Minibinder edits against 2-phospho-L-lactate guanylyltransferase

The target was 2-phospho-L-lactate guanylyltransferase from Alphaproteobacteria, or possibly one domain of it. Its site combined an arginine-rich helical surface, bearing a valine and a tryptophan, with neighbouring loops.

Target sequence: MVPVTGRPHVLIFAKAPRLGQAKTRLARGVGAVAAWRTKRRLDALTCRIARSPAWDSVLAVAPDRAIHATFPGAWPADLARIGQGKGDLGHRMARALRRFGRGPVCIIGSDLPDLKTADLTAAFGRLKRHDVVLGPATDGGYWLIGMTPRAARRAHLAPVRWSSPHTLADTLAVLPRGWRVGYLRELEDVDDAASLKRSSQRRLARV

Starting minibinder, 70 residues: MKMTKEEAEDYKELKKEVYEEAENPGKDSGYLTKKHIKSILKEIKEVDYDSVPSMDEFEEFLKERLKKLK

In silico complex, binder last:
Amino acid sequence: MVPVTGRPHVLIFAKAPRLGQAKTRLARGVGAVAAWRTKRRLDALTCRIARSPAWDSVLAVAPDRAIHATFPGAWPADLARIGQGKGDLGHRMARALRRFGRGPVCIIGSDLPDLKTADLTAAFGRLKRHDVVLGPATDGGYWLIGMTPRAARRAHLAPVRWSSPHTLADTLAVLPRGWRVGYLRELEDVDDAASLKRSSQRRLARV
Amino acid sequence: MKMTKEEAEDYKELKKEVYEEAENPGKDSGYLTKKHIKSILKEIKEVDYDSVPSMDEFEEFLKERLKKLK
Repeated sequence: MVPVTGRPHVLIFAKAPRLGQAKTRLARGVGAVAAWRTKRRLDALTCRIARSPAWDSVLAVAPDRAIHATFPGAWPADLARIGQGKGDLGHRMARALRRFGRGPVCIIGSDLPDLKTADLTAAFGRLKRHDVVLGPATDGGYWLIGMTPRAARRAHLAPVRWSSPHTLADTLAVLPRGWRVGYLRELEDVDDAASLKRSSQRRLARV
Repeated sequence: MKMTKEEAEDYKELKKEVYEEAENPGKDSGYLTKKHIKSILKEIKEVDYDSVPSMDEFEEFLKERLKKLK
């Protein structure tokens, strides 16, 4: 008998959108309030894009005390939350993947103005033929990592040089040999004034 | 200048966060510095005060706090 696979999950990794605590590089370029507003808007957008009848969405928050905080206009009150817990990003992501590994699971960041719900649909589509799916980011990291239930229950993402141009390559290097990796389209995170400007220009270039 | 409902909600939340930080400063937060208060004061000068309750009081609070930081 084939085990019943649980519903797919999308886990949105987000730091609490507090003034002065997120988007500090952006703040140097545009000011603290504008950076904070941008962070709030990106979180709200990501939470909206991640909603679908095809999967359940969960906000994975840092710090853990943000589970109980309210951020009207940024984080929906009706979206379930979990704490990311302690450790570096790899430990936090692996723990979340294992926790939700009864079904396929994708982790996304919250800094992606170009993200579409169809990108998440494509991620779960890739997981029908791959053990892991990755959405590459322009900075050498990734905006999505997704895993099948079997891969998620075995998730281990160390050692990886986080916040570096080597992040994607290091992640690939720690995956078990023989795992099939699928790829999604490349996206750019908003992290500074230049990336924010490029994001706005892409929106204006649409017809 | 008119602002959206979303922008008005942002300023309501900004006030809440500033008042909370002023009352109970975070141990690892430096965010109510002179530099940040000046940045907030510059930003809110462009706000439609009719769209957000008590913005005059908030502005005065920030100005008084700025005088005391020295």

All structures and changes in binding were computed from modelled interfaces, not measured. Each mutant was made from the baseline, the best design up to that point. Residues belong to the binder unless identified as the target's.

Mutant 1. H36L replaced a histidine in helix 2 of the starting design, which had no reliable placement on the target. Predicted affinity increased greatly, and this mutant became the baseline. Leu36 packed against target Leu19, suggesting that a nonpolar partner for this loop leucine helped the binder settle into position.

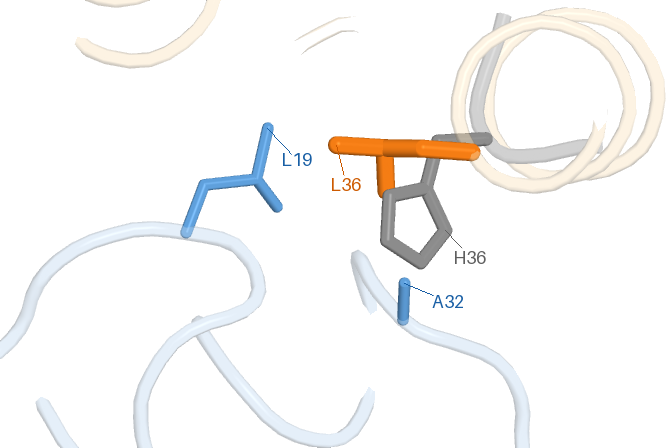
H36L beside target Leu19 and Ala32, with the old side chain gray, the new one orange and target residues blue. The close-ups each come from a single predicted structure, whose polar contacts are dashed; the description keeps to bonds found in a majority of the models.

Mutant 2. K15I+S54G changed a helix 1 lysine and a loop serine, neither in regular contact with the target. The pair was predicted to be neutral and was not kept. Ile15 and Gly54 also found no lasting partners, which probably explains the lack of effect.

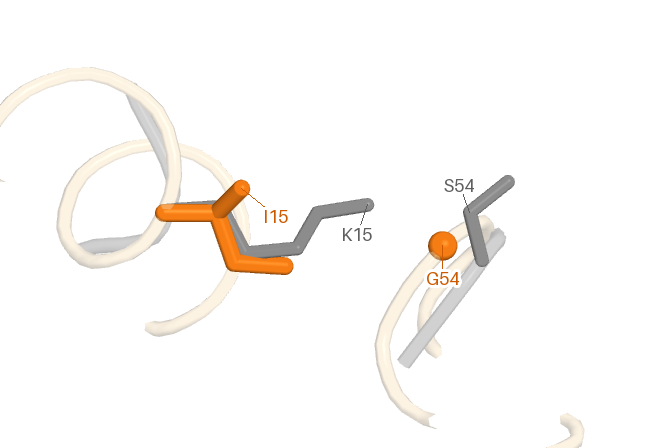
K15I+S54G, with no target residue near enough to draw.

Mutant 3. S29G removed the side chain of a loop serine that had no consistent target partner. Predicted affinity decreased. Gly29 did not engage the target either, so the contacts left the loss unexplained.

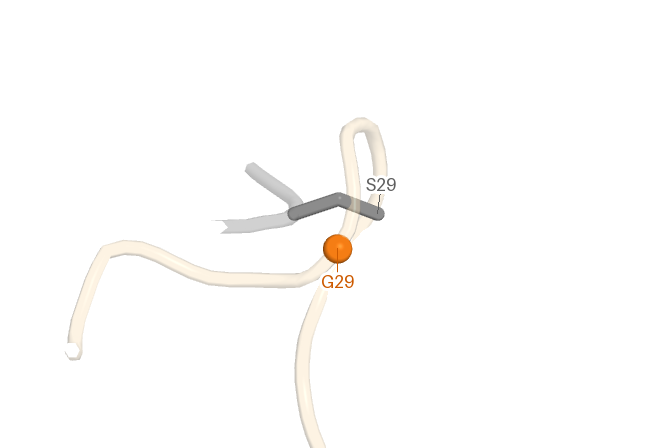
S29G, with no target residue within drawing range.

Mutant 4. L14G removed a helix 1 side chain that rested against target Leu19, Val33 and Trp36. The edit was predicted to be strongly deleterious. The binder could no longer be placed with confidence. Leu14 probably anchored it on this hydrophobic patch, and glycine may also have weakened the helix.

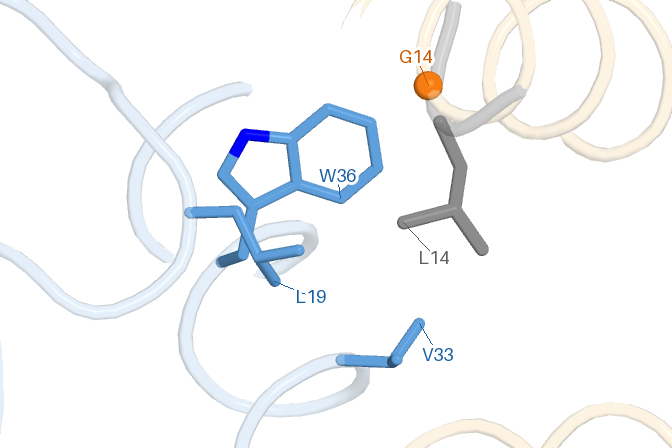
L14G laid onto the earlier design's pose, with target Leu19, Val33 and Trp36.

Mutant 5. Y11F+Y31F+L36Q altered Tyr11, which grazed target Val33 and Arg37, and Tyr31 and Leu36, which lay against target Gln21 and Leu19 respectively. Predicted affinity decreased sharply. Phe11 brushed target Arg37, Phe31 met target Leu19, and Gln36 only skimmed target Gly20 and Ala32. Glu43 replaced Glu7 in a salt bridge to target Arg37, while Asp10 and Glu17 lost packing. A polar side chain at position 36 was a plausible cause, though it was not tested alone.

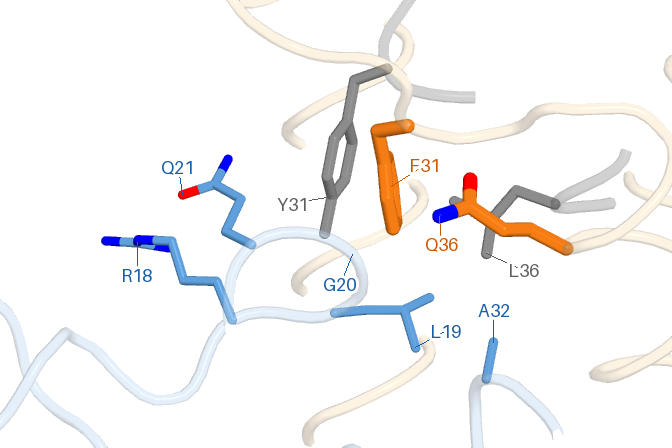
L36Q and Y31F with target Arg18, Leu19, Gly20, Gln21 and Ala32.

Mutant 6. D10W+E43H replaced Asp10 in helix 1, salt-bridged to target Arg37, Arg40 and Arg41, and Glu43 in helix 2, hydrogen-bonded to the target backbone at Ala32, Val33 and Ala34. A large decrease in predicted affinity followed. No dependable pose remained. Losing negative charge beside the arginines probably hurt, but the histidine may have contributed.

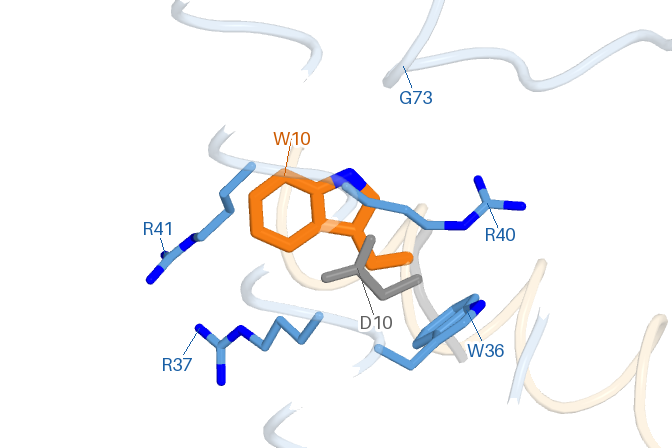
D10W with target Trp36, Arg37, Arg40, Arg41 and Gly73.

Mutant 7. E21Y+E43A changed Glu21 in helix 1, which had no stable contact, and Glu43, which packed against target Gly31 and Val33 besides making its backbone hydrogen bonds. The pair was predicted to be beneficial, and the baseline became E21Y+H36L+E43A. Tyr21 lay against target Leu19 and hydrogen-bonded to its backbone. Ala43 gave up the hydrogen bonds but still touched target Val33. Glu17 left target Leu19 and Trp36 for a salt bridge with target Arg18. The tyrosine's reach to the loop may have supplied the gain, although neither edit was isolated.

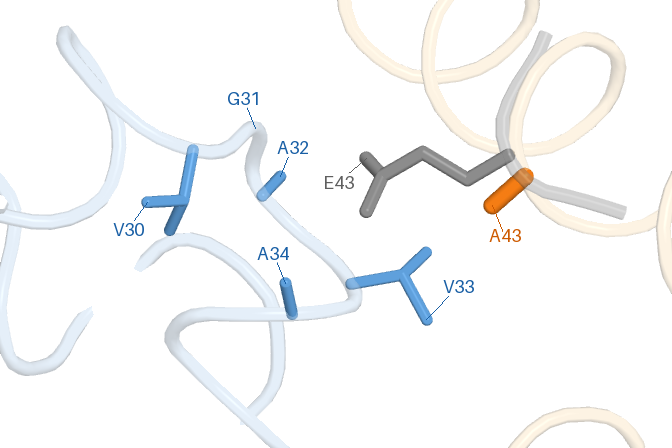
E43A with target Val30, Gly31, Ala32, Val33 and Ala34.

Mutant 8. K16N+L36G replaced Lys16, in light contact with target Thr70, and Leu36, packed against target Leu19. Predicted affinity decreased greatly. Neither new residue held a target contact. Together with mutants 1 and 5, this suggested that position 36 needed nonpolar bulk, though a cost from K16N remained possible.

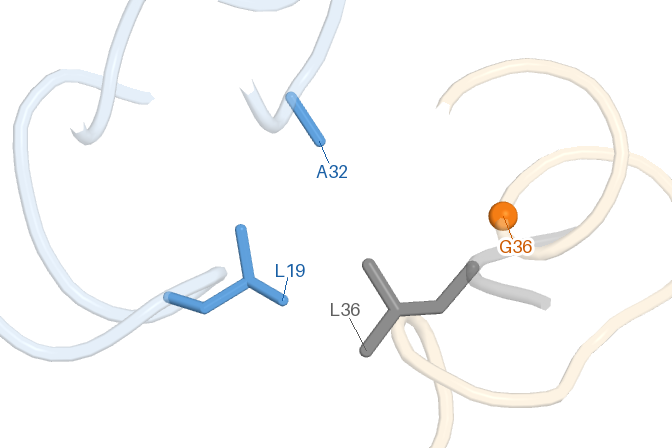
L36G with target Leu19 and Ala32.

Mutant 9. E13M changed a helix 1 glutamate lying against target Trp36, Arg40 and Pro72. It was predicted to be highly deleterious. Met13 kept the same neighbours, but Tyr21 lost its hold on target Leu19, and Asp28 its salt bridge to target Arg65. The negative charge near target Arg40 may have helped align the binder in a way that packing alone could not.

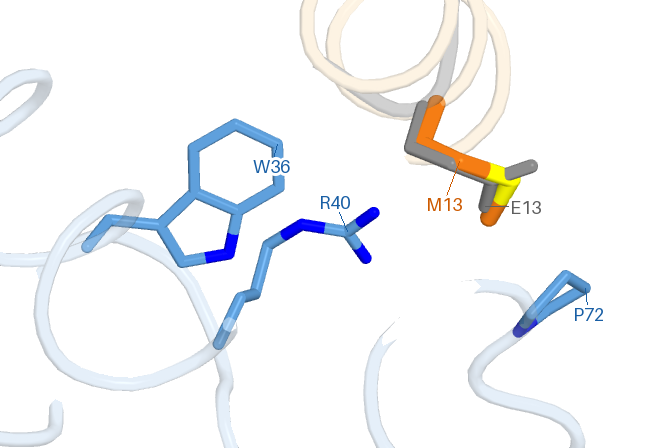
E13M with target Trp36, Arg40 and Pro72.

Mutant 10. K27R+G30K+S39V altered loop residues Lys27 and Gly30, which grazed target Arg65 and Gln21 respectively, and Ser39 in helix 2, hydrogen-bonded to the backbone of target Ala32. Predicted affinity decreased steeply. Arg27 sat near the like charge of target Arg18, Lys30 and Val39 had no steady partners, and Asp28 lost its bridge to target Arg65. New contacts from Glu9 to target Pro72, and from Glu17 and Glu20 to target Arg18, did not compensate. Repulsion and the missing serine hydroxyl were both plausible causes.

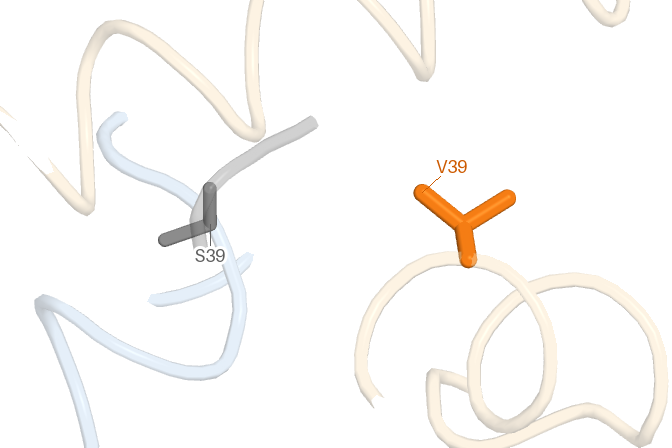
S39V, with the old binder laid onto the new pose and no target residue close enough to draw.

Mutant 11. S54G, this time alone, changed a loop serine that still lacked a regular target contact. The edit was predicted to be deleterious. Gly54 gained no partner, but Tyr21 and Ile40 lost packing against target Leu19 and Val33 respectively, and Glu17 traded its salt bridge with target Arg18 for packing. Any effect was presumably indirect and dependent on context, given the neutral prediction for mutant 2.

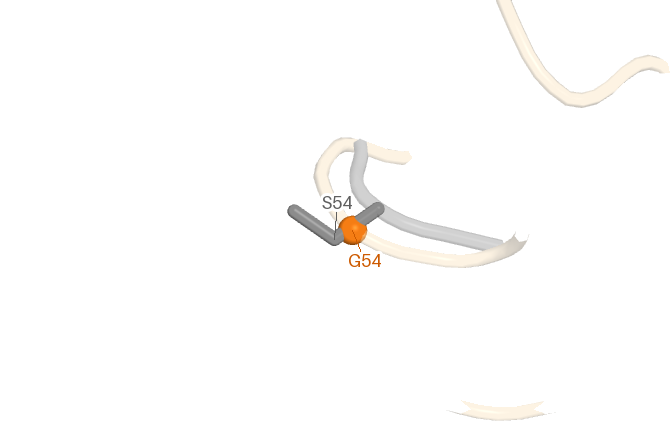
S54G, with no target residue near enough to show.

Mutant 12. E6K+E13F+D28S replaced Glu6 and Asp28, salt-bridged to target Arg41 and Arg65 respectively, and Glu13, which touched target Trp36, Arg40 and Pro72. Predicted affinity decreased greatly. The binder adopted a different pose, with Lys6 against positively charged target Arg37, Phe13 on target Trp36 and Arg40, and Ser28 just reaching target Thr70. Together, the edits probably spoiled the charge match with this basic surface.

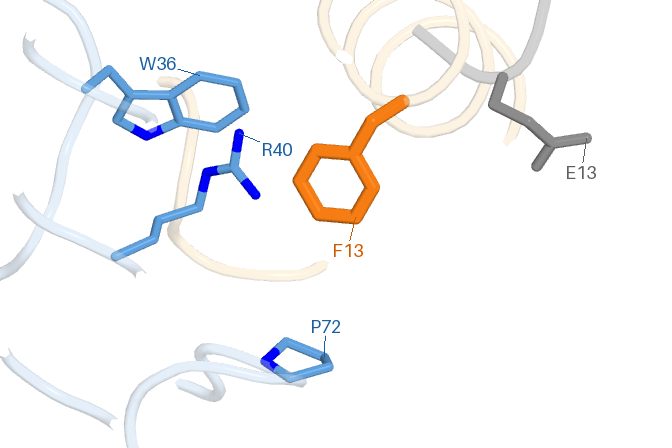
E13F with target Trp36, Arg40 and Pro72, the old binder laid onto the new pose.

Mutant 13. D10I put a branched hydrocarbon in place of the aspartate bridging target Arg37, Arg40 and Arg41. It was predicted to be severely deleterious. The model found no reliable placement, which implied that losing Asp10 could have been enough to explain mutant 6.

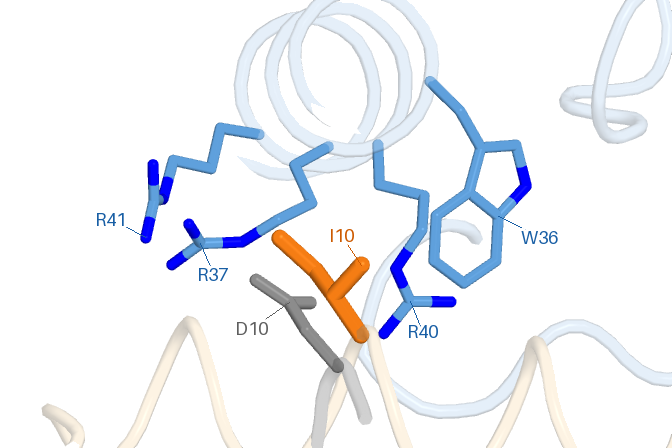
D10I laid onto the earlier design's pose, with target Trp36, Arg37, Arg40 and Arg41.

Mutant 14. D10S exchanged the same arginine-bound aspartate for a small, uncharged polar residue. The decrease in predicted affinity was large. Ser10 only brushed target Trp36 and Arg40, and the pose shifted. Glu9, Glu17 and Tyr21 gained contacts, while Tyr11, Asp28 and Leu36 lost theirs with target Arg37, Arg65 and Leu19 respectively. Polarity apparently could not substitute for charge.

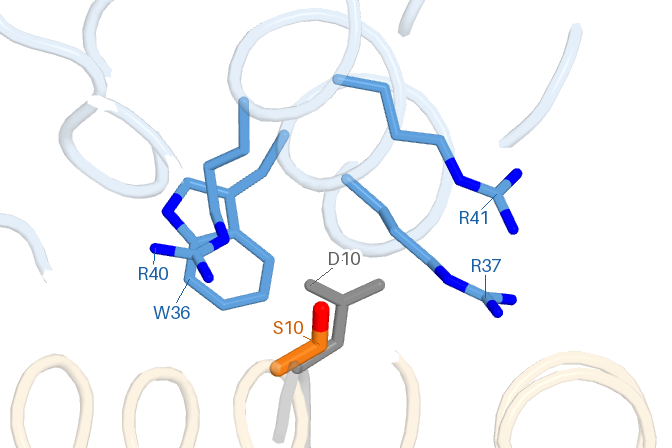
D10S with target Trp36, Arg37, Arg40 and Arg41.

Mutant 15. Y21F+I40M altered Tyr21, packed against and hydrogen-bonded to target Leu19, and Ile40 in helix 2, which touched target Leu19 and Val33. Predicted affinity decreased sharply. Met40 kept those neighbours, but Phe21 had no lasting contact. Leu14 also left target Val33, and Asp28 lost its bridge to target Arg65. The tyrosine hydroxyl may have tethered the ring to the loop, though methionine could also have disturbed the fit.

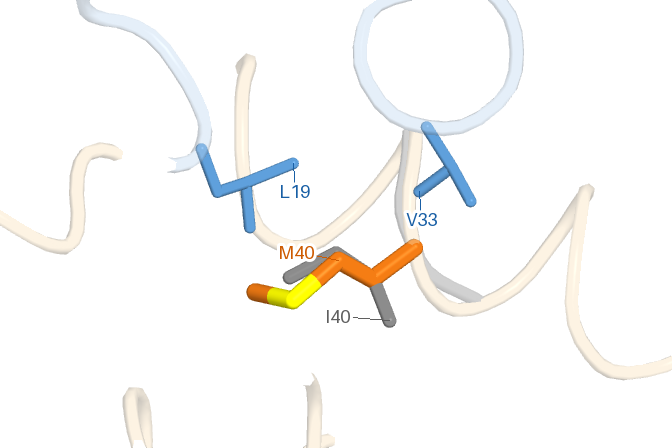
I40M with target Leu19 and Val33.

Mutant 16. K15I+S29G+Y49K changed Ser29, which now grazed target Arg18 and Gln21, along with Lys15 and loop residue Tyr49, neither of which had a steady partner. Predicted affinity increased, and all these edits entered the baseline. Ile15 and Lys49 remained unengaged, while Gly29 made a backbone hydrogen bond to target Gln21. Tyr21 also bonded to that glutamine, Asp28 packed against target Arg18, and Glu17 left that arginine for target Leu19. Glycine may have let the loops fit more closely, but its predicted cost in mutant 3 suggested that any benefit depended on the other edits present.

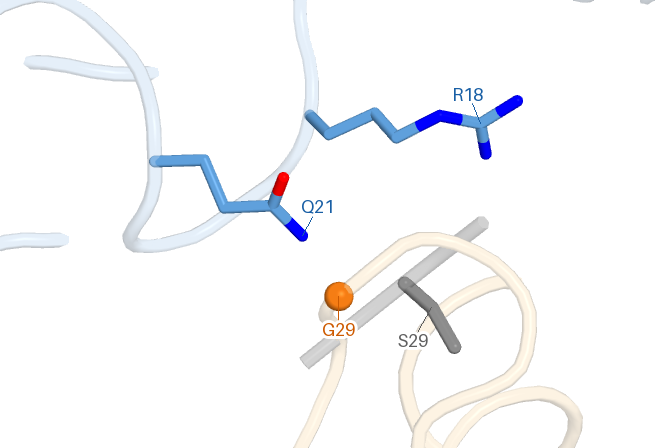
S29G with target Arg18 and Gln21.

Mutant 17. D10E lengthened the acidic side chain paired with target Arg37, Arg40 and Arg41. Predicted affinity was essentially unchanged, and the baseline stood. Glu10 bridged target Arg37 and Arg41 but not Arg40, and Glu6 lost contact with target Arg41. Retaining the charge probably made this rearrangement tolerable.

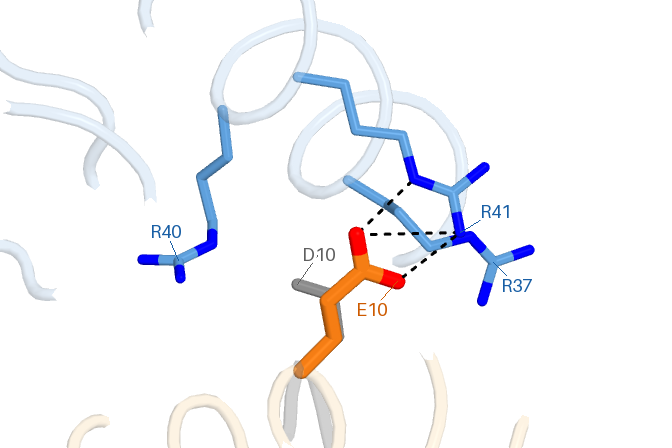
D10E with target Arg37, Arg40 and Arg41.

Mutant 18. E7T replaced a helix 1 glutamate salt-bridged to target Arg37. The edit was predicted to be neutral and was not carried forward. Thr7 packed against and hydrogen-bonded to the same arginine, apparently offsetting the lost bridge.

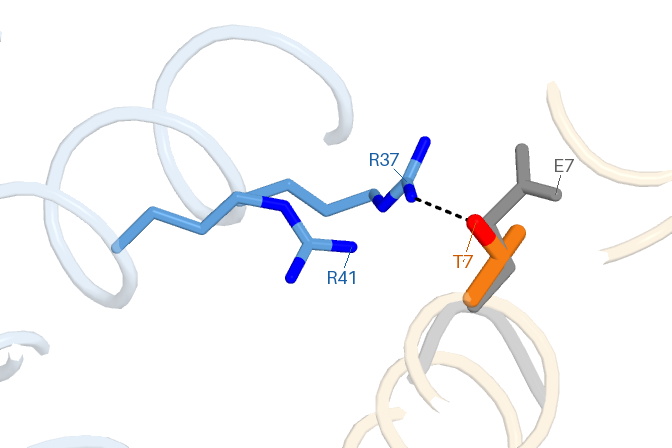
E7T with target Arg37 and Arg41.

The best design overall was mutant 16, carrying K15I+E21Y+S29G+H36L+E43A+Y49K. It had a confidently modelled interface and far higher predicted affinity than the start.

Final sequence: MKMTKEEAEDYKELIKEVYEYAENPGKDGGYLTKKLIKSILKAIKEVDKDSVPSMDEFEEFLKERLKKLK

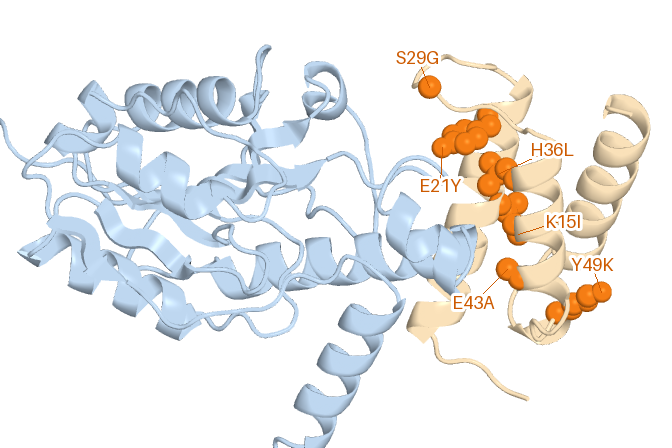
The whole final complex, with the target pale blue, the binder pale orange and side chains that differ from the start as orange spheres.

The predictions favored a binder that met the target's arginines with acidic residues and covered the adjoining hydrophobic patch. Position 10 needed a carboxylate, from Asp or Glu, facing the cluster of target Arg37, Arg40 and Arg41. Glu13 was preferred to methionine, whereas position 7 tolerated threonine. Glu6 and Asp28 supplied further salt bridges, though neither was tested alone. Leu14 and Leu36 carried the nonpolar packing around target Leu19, with Leu14 also reaching target Val33 and Trp36, and Ile40 and Ala43 adjoining that valine. On the less direct evidence of combined edits, the predictions also favored hydrogen bonds from Tyr21 and Ser39 to the target backbone and, in the final context, from Gly29 to target Gln21. They argued against uncharged residues at position 10, glycine at 14, glycine or polar residues at 36, and added positive charge beside the target's arginines.